Antibody variants against a Spongiibacter HIT domain protein

The site on this HIT domain-containing protein from Spongiibacter poses a mixed chemical problem. It is built mostly of loops, where small and hydrophobic side chains and exposed backbone lie beside a cluster of charged residues, most of them acidic. An antibody has to fit both kinds of surface at once and compensate for the water it displaces from polar groups.

Target sequence: MSDCIFCQIVAGQLPCHEVYRDDQLLCFMDIAPASNGHCLIIPHEHHDDIFTMSDTLLAAVNQFAGRLAPILKAHCQADGIGVHQLNGAAAGQTVFHYHMHLIPAYPGQSIQIHGRAQGDPQQLADNATALREALATGN

Starting antibody Fv: VH: QVQLVQSGAEVKKPGASVKVSCKASGYSFKGYTMHWVRQAPGQGLEWMGRIRPFNGEAKYAPRLQDRVTMTRDTSTSTVYMELSSLRSEDTAVYYCARDEFMGDWYWGQGTTVTVSS VL: DVVMTQSPLSLPVTLGQPASISCKSSQSLLNILGYNALNWFQQRPGQSPRRLIYEASYRDSGVPDRFSGSGSGTDFTLKISRVEAEDVGVYYCMQRVTTSWTFGQGTRLEIK

Structure prediction before any mutation:
Amino acid sequence: MSDCIFCQIVAGQLPCHEVYRDDQLLCFMDIAPASNGHCLIIPHEHHDDIFTMSDTLLAAVNQFAGRLAPILKAHCQADGIGVHQLNGAAAGQTVFHYHMHLIPAYPGQSIQIHGRAQGDPQQLADNATALREALATGN
Amino acid sequence: QVQLVQSGAEVKKPGASVKVSCKASGYSFKGYTMHWVRQAPGQGLEWMGRIRPFNGEAKYAPRLQDRVTMTRDTSTSTVYMELSSLRSEDTAVYYCARDEFMGDWYWGQGTTVTVSS
Amino acid sequence: DVVMTQSPLSLPVTLGQPASISCKSSQSLLNILGYNALNWFQQRPGQSPRRLIYEASYRDSGVPDRFSGSGSGTDFTLKISRVEAEDVGVYYCMQRVTTSWTFGQGTRLEIK
Repeated sequence: MSDCIFCQIVAGQLPCHEVYRDDQLLCFMDIAPASNGHCLIIPHEHHDDIFTMSDTLLAAVNQFAGRLAPILKAHCQADGIGVHQLNGAAAGQTVFHYHMHLIPAYPGQSIQIHGRAQGDPQQLADNATALREALATGN
Repeated sequence: QVQLVQSGAEVKKPGASVKVSCKASGYSFKGYTMHWVRQAPGQGLEWMGRIRPFNGEAKYAPRLQDRVTMTRDTSTSTVYMELSSLRSEDTAVYYCARDEFMGDWYWGQGTTVTVSS
Repeated sequence: DVVMTQSPLSLPVTLGQPASISCKSSQSLLNILGYNALNWFQQRPGQSPRRLIYEASYRDSGVPDRFSGSGSGTDFTLKISRVEAEDVGVYYCMQRVTTSWTFGQGTRLEIK
């Protein structure tokens, strides 16, 4: 999996704005966010998509999403959190390492999974710091 | 709090091997890559390699690839660096460091290895 | 491998005056995600190194704002706007655009 960008991020070969990391999962800011605060949750273990994920890993991803979503909603003053994943090229998947999107949502704003504009690096760093701190205190 | 505590100083003869340990605490051991960096007396920093504690995968600096081995023990949250066929120029302080691109960065206290006849 | 060249190698500075350290790489440090994979480290006498700047321009937590980093591609600069006594030490740039880290030779900052 040396060509997988998310494997390289997990290994520390490529950078990320880290929100959370444990023995199974990494959560980091999407650098081309669909909205301010857009996060990704990925396993350390490489799986192209949902179809080879174990029940245990799927449970871990979803349990962490449940922890993070209210914190992210409060941090971004969002009205909701869109939880998305795309599994397979036909579904629109473009990075073939299983990942779950958490995207802050606001009235009248549609969510675009394939946002292309790079986010402000300082805002990405500030968001990651705030979310890490909130996760540490909200356990 | 994150801590990286390394084993004590070593004195070795040329041709021997040394194995330095780095015990991690205060964070998810398997979640972060561990690096080894050394510094000879009066010299700059030299990256030796890294290991992923998650699966034990290691990559080594090409200059040292034939002599360095990195391992880990997840039950004790400890990373090891072994350098074989020691030479006088391997005399250095050896550091482990936890890699985090955009977050906190932590170094061990260093382990002095002296290679002398 | 990526060669990192620092200048000057020795930098005597009067207290309160600015200091500037150059770091040049043999190839671009811009990675495929658009970050400049360049760190700056400080090593005070007798201590482990400490990261000051990551991604060329972002200060680590607890690093005073008198430290700033700039540059892109192959040319990078660390600046200290007003040198203080505790700034004495050796400063290293480091690239991580490749899987093997490479450090510059170091710049020794001293108070004259």

All structures and binding effects here are computed, and none is measured. Antibody residues are marked HC (heavy chain) or LC (light chain), and unmarked residues belong to the target. Numbering runs sequentially along each chain and follows no antibody scheme. Each design is compared with the parent sequence, meaning the best one so far.

Design 1 changes S to G at HC position 28 and E to D at HC position 100. In CDR-H1, the serine hydrogen bonds to the backbone of D22 and D23 and to the D23 side chain. In CDR-H3, the glutamate sits near the like-charged E18. Does binding rise after these substitutions?

Prediction: No, it falls, and the parent sequence stays. The variant cannot be placed reliably on the target. Glycine gives up the serine hydroxyl and aspartate keeps the negative charge, but the effects of the two cannot be separated.

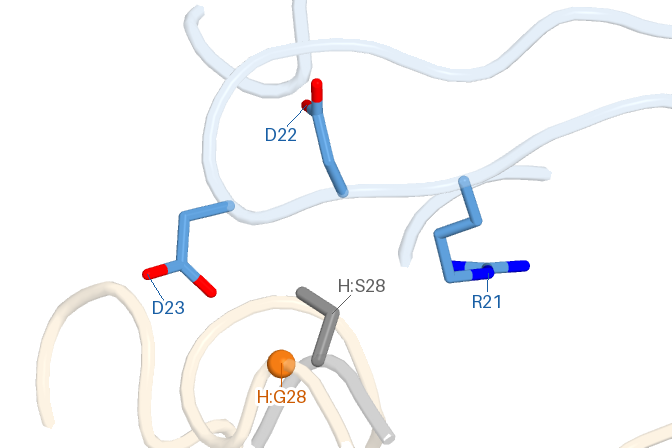
S to G at HC position 28, with the old side chain in gray, the new residue in orange, and target R21, D22 and D23 in blue. In every panel, a dashed line is a polar contact in that particular model; the description keeps to bonds found in a majority of the models.

Design 2 changes Y to R at LC position 35, in CDR-L1. The tyrosine lies against P15 and I31 and hydrogen bonds to H17. Is this positive, negative or null for affinity?

Prediction: Positive, most likely, and this becomes the parent sequence. The arginine keeps only the contact with P15, so the contacts do not explain the gain. A positive charge may suit the generally acidic target.

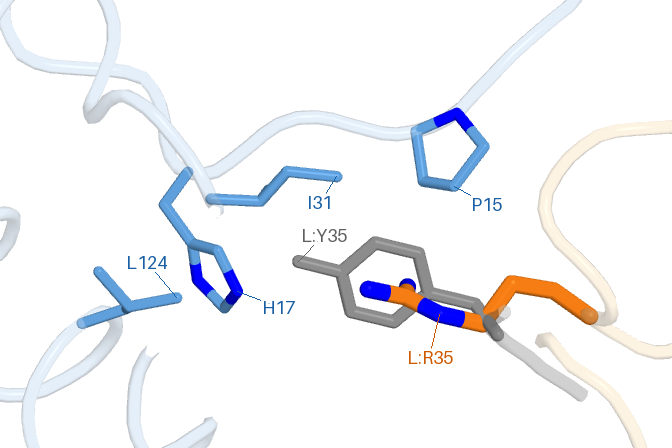
Y to R at LC position 35, with target P15, H17, I31 and L124.

Design 3 changes F to T at HC position 101, in CDR-H3, where the ring rests on L14 and P15. What is the expected binding outcome?

Prediction: Probably greatly diminished binding, so the parent sequence is kept. No dependable bound structure emerges. In this background, a small polar side chain may be unable to replace the ring's hydrophobic contact.

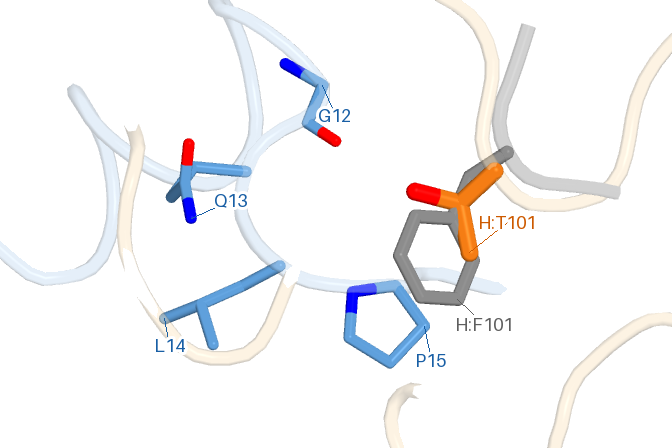
F to T at HC position 101, overlaid on the parent's pose, with target G12, Q13, L14 and P15.

Design 4 changes Y to K at HC position 32, in CDR-H1. The tyrosine lies along R21. Would this variant be preferred over the parent sequence for engaging the target?

Prediction: No, the parent sequence is expected to bind better and is retained. The lysine still touches R21 and forms a salt bridge with E18, but it also brings its positive charge close to that of R21. This repulsion and the loss of the ring plausibly outweigh the new ion pair.

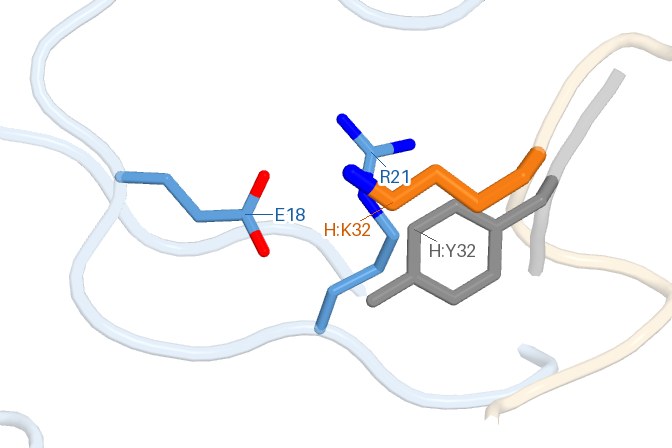
Y to K at HC position 32, with target E18 and R21.

Design 5 swaps I to Y at LC position 32 and W to Q at LC position 101. The CDR-L1 isoleucine sits against I5 and L14, while the CDR-L3 tryptophan has no consistent target contact in the parent sequence. Would that be an upgrade for binding?

Prediction: No, a large downgrade, and neither substitution is kept. The modelled placement is too uncertain to give contacts. Tyrosine may fit the aliphatic patch poorly, or the tryptophan may support the neighbouring loops, and both could contribute.

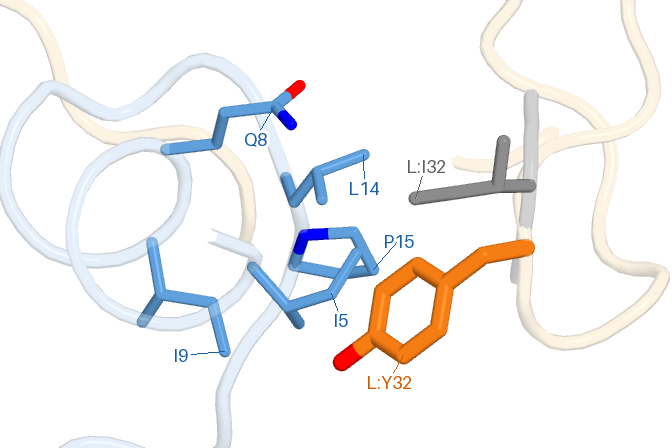
I to Y at LC position 32, with target I5, Q8, I9, L14 and P15.

Design 6 changes R to L at HC position 52, in CDR-H2, and R to Y at LC position 35. The HC arginine touches A11, and the LC arginine touches P15. Does binding rise?

Prediction: Yes, it rises, and both substitutions carry forward. The leucine stays against A11, and the tyrosine touches P15 and regains its hydrogen bond to H17. Elsewhere, HC F101 picks up G12, while HC S28 loses its hydrogen bonds to D23. This design differs from the start only by HC L52 and ranks above it, so the leucine appears helpful by itself. The alanine methyl group probably suits a nonpolar partner better than a charged one.

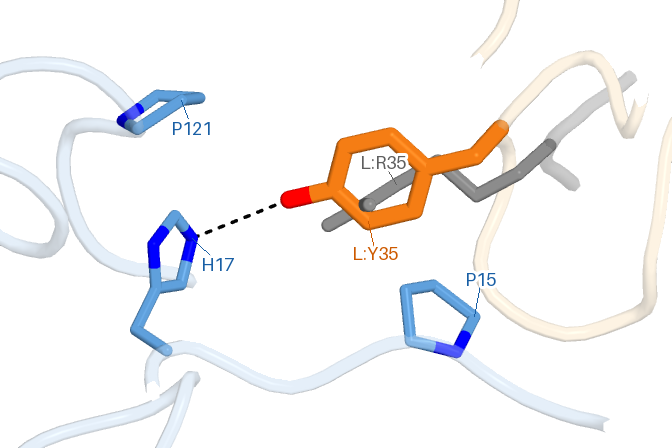
R to Y at LC position 35, with target P15, H17 and P121.

Design 7 changes G to I at HC position 103, a CDR-H3 residue with no lasting contact with the target. Does this rate as positive, negative or null for affinity?

Prediction: Null, most likely, and the glycine stays. The isoleucine reaches R132, but a hydrocarbon meeting a charged residue at the edge of the site seems to add little.

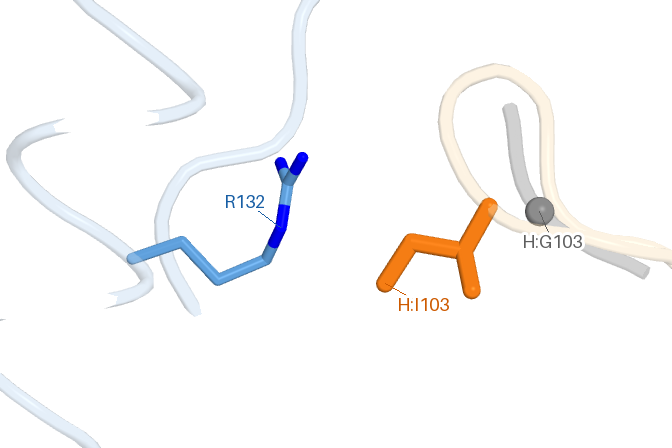
G to I at HC position 103, with target R132.

Design 8 changes G to E at HC position 31, in CDR-H1. The glycine backbone hydrogen bonds to R21. What should happen to binding?

Prediction: Probably much weaker binding, and the parent sequence stands. The variant has no trustworthy docked position. Although glutamate could in principle pair with R21, this spot may lack room for a side chain or need a backbone shape that favors glycine. The nearby D22 and D23 could also repel an acid.

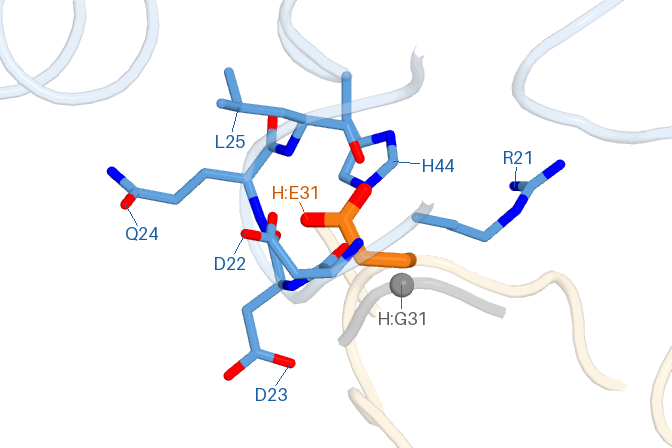
G to E at HC position 31, overlaid on the parent's pose, with target residues including R21, D22, D23 and H44.

Design 9 changes S to T at HC position 28, where the serine now simply touches D22. Would the threonine variant be preferred for engaging the target?

Prediction: No, the parent sequence is modelled as the better binder and remains in place. Threonine touches D22 as well, so the contacts leave the loss unexplained.

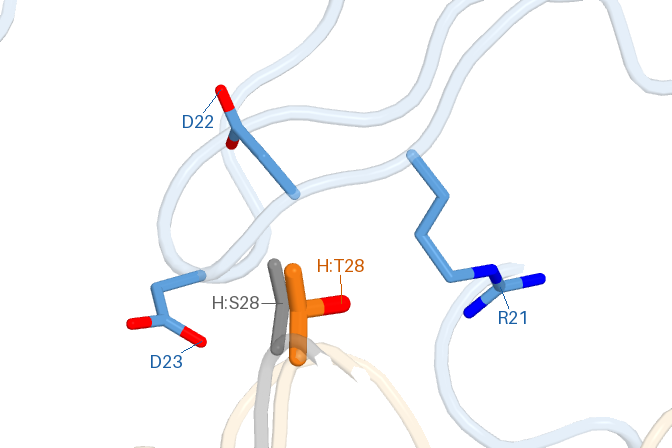
S to T at HC position 28, with target R21, D22 and D23.

Design 10 swaps M to P at HC position 102, in CDR-H3. The methionine lies across C16 and H17. Would that be an upgrade?

Prediction: No, more of a wash, and the methionine is kept. The proline only grazes R132, and the neighbouring HC F101 loses contact with G12 and L14. These losses do not account for an even result, though a stiffer loop might offset them.

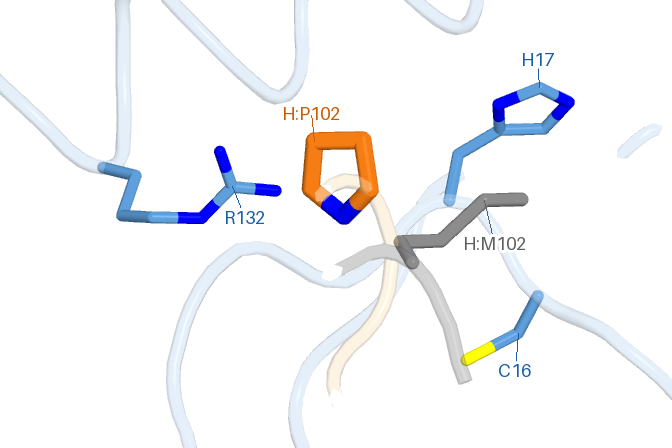
M to P at HC position 102, with target C16, H17 and R132.

Design 11 changes T to P at HC position 33, in CDR-H1. The threonine hydrogen bonds to the backbone of A11. Does binding rise after this substitution?

Prediction: Yes, it rises, and the proline joins the parent sequence. Its ring sits against A11 in place of the hydrogen bond, and HC F54 gains contact with V10. As with leucine at HC position 52, a nonpolar side chain seems to suit this part of the target. Proline may also steady the loop.

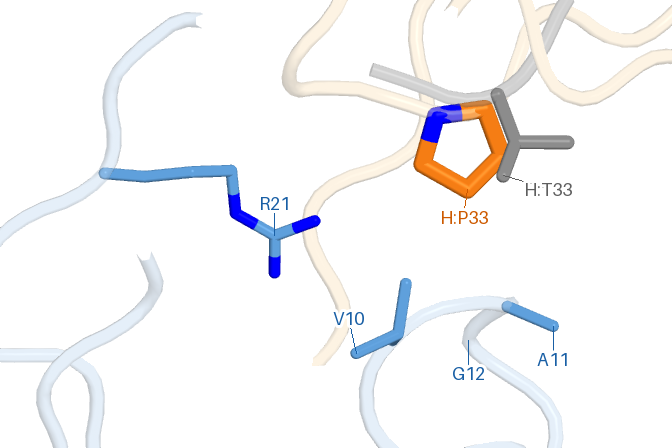
T to P at HC position 33, with target V10, A11, G12 and R21.

Design 12 changes E to S at HC position 100 and F to T at HC position 101. The glutamate is close to the negative E18, and the phenylalanine covers G12, L14 and P15. Is the pair positive, negative or null for affinity?

Prediction: Positive, most likely, and both carry forward. The serine just brushes E18, and the threonine touches G12 and P15 but not L14. Relief of charge repulsion is a plausible reason for the gain, since the threonine alone fares so badly in design 3. However, the serine is never tested alone and the parent sequence has changed in between, so neither substitution can take the credit.

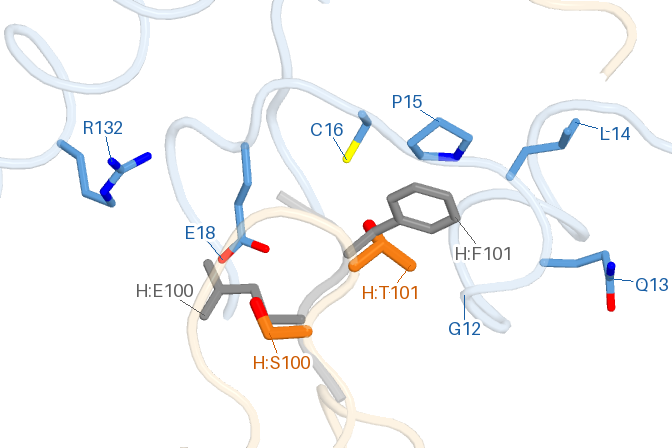
E to S at HC position 100 and F to T at HC position 101, with target residues including G12, L14, P15 and E18.

Design 13 changes L to Y at HC position 52, where the leucine rests against A11. What is the expected binding outcome?

Prediction: Probably sharply diminished binding, so the leucine stays. The tyrosine touches V10, A11 and H44 and hydrogen bonds to H44. Meanwhile, HC F54 loses V10, and D23 loses both its contact with HC S28 and its hydrogen bond to the HC F29 backbone. The bulky ring seems to make its own contacts by displacing other parts of the interface.

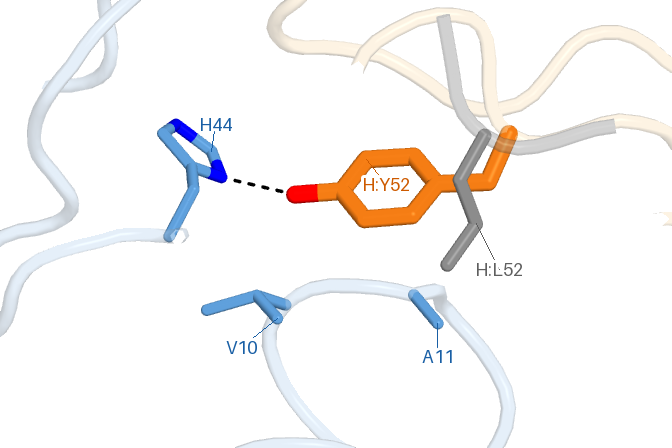
L to Y at HC position 52, with target V10, A11 and H44.

Design 14 changes F to L at HC position 54, in CDR-H2. The ring spans V10, H44 and E45. Would this variant be preferred over the parent sequence?

Prediction: No, the parent sequence is expected to bind better and is kept. The leucine reaches only H44. The HC F29 backbone also loses its hydrogen bond to D23, although LC Y58 gains contact with P121. Leucine is probably too small to bridge the surface that the flat ring covers.

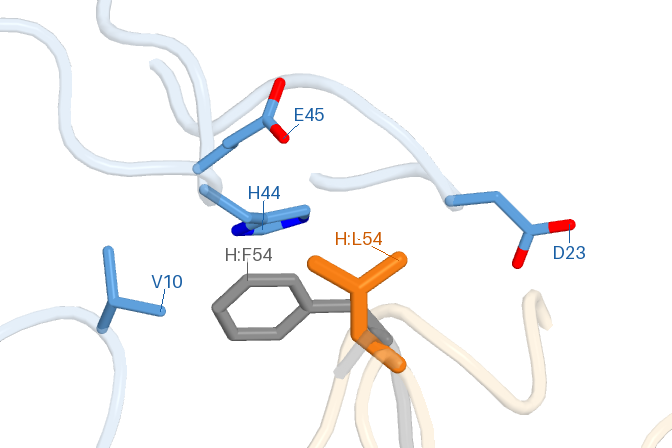
F to L at HC position 54, with target V10, D23, H44 and E45.

Design 15 swaps K to R at HC position 30, in CDR-H1. The lysine lies against D23 and hydrogen bonds to it through its own backbone. Would that be an upgrade for binding?

Prediction: No, about even, and the lysine stays. Arginine keeps both contacts and adds a salt bridge with D23. An ion pair near solvent may gain little more than it costs to strip water from the charges.

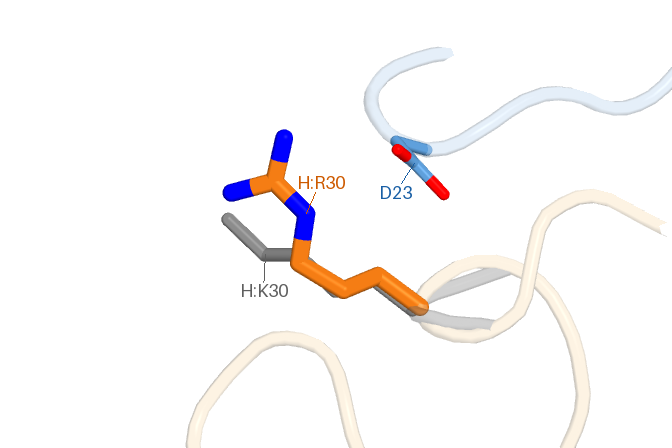
K to R at HC position 30, with target D23.

The best sequence overall is design 12, which is predicted to bind far better than the start and has a confidently modelled interface. It carries T to P at HC position 33, R to L at HC position 52, E to S at HC position 100 and F to T at HC position 101. Its LC matches the start.

Final sequence: VH: QVQLVQSGAEVKKPGASVKVSCKASGYSFKGYPMHWVRQAPGQGLEWMGRILPFNGEAKYAPRLQDRVTMTRDTSTSTVYMELSSLRSEDTAVYYCARDSTMGDWYWGQGTTVTVSS VL: DVVMTQSPLSLPVTLGQPASISCKSSQSLLNILGYNALNWFQQRPGQSPRRLIYEASYRDSGVPDRFSGSGSGTDFTLKISRVEAEDVGVYYCMQRVTTSWTFGQGTRLEIK

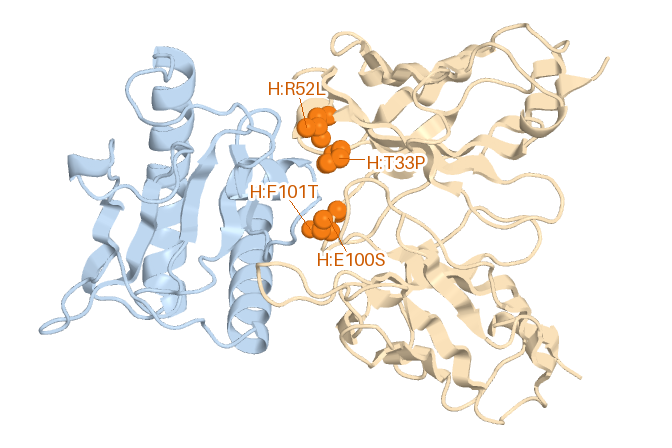
The whole final complex, with the target in pale blue, the antibody in pale orange, and the side chains that differ from the start as orange spheres.

For this target, the predictions favor compact nonpolar side chains against A11, as HC P33 and HC L52 provide, and an aromatic ring at HC position 54 across V10, H44 and E45. Along the charged stretch from E18 to D23, they favor a CDR-H1 that hydrogen bonds largely through its backbone, keeping HC S28, HC G31 and HC Y32. In CDR-H3, the small neutral pair HC S100 and HC T101 is favored when introduced together.

In the modelled complex, LC I32 and LC L33 cover the hydrophobic I5, L14 and I31, LC Y35 meets P15 and H17, and CDR-L3 hydrogen bonds to G12 and Q13. Most of these LC contacts are not tested singly, and arginine also serves at LC position 35. HC positions 30, 102 and 103 each tolerate the one alternative tried, without benefit.

The predictions argue against arginine or tyrosine at HC position 52, glutamate at HC position 31, lysine beside R21 and leucine in place of HC F54. An acid facing E18 is probably best avoided too. An added contact or salt bridge is not enough to favor a substitution, especially when it disturbs the fit of its neighbours.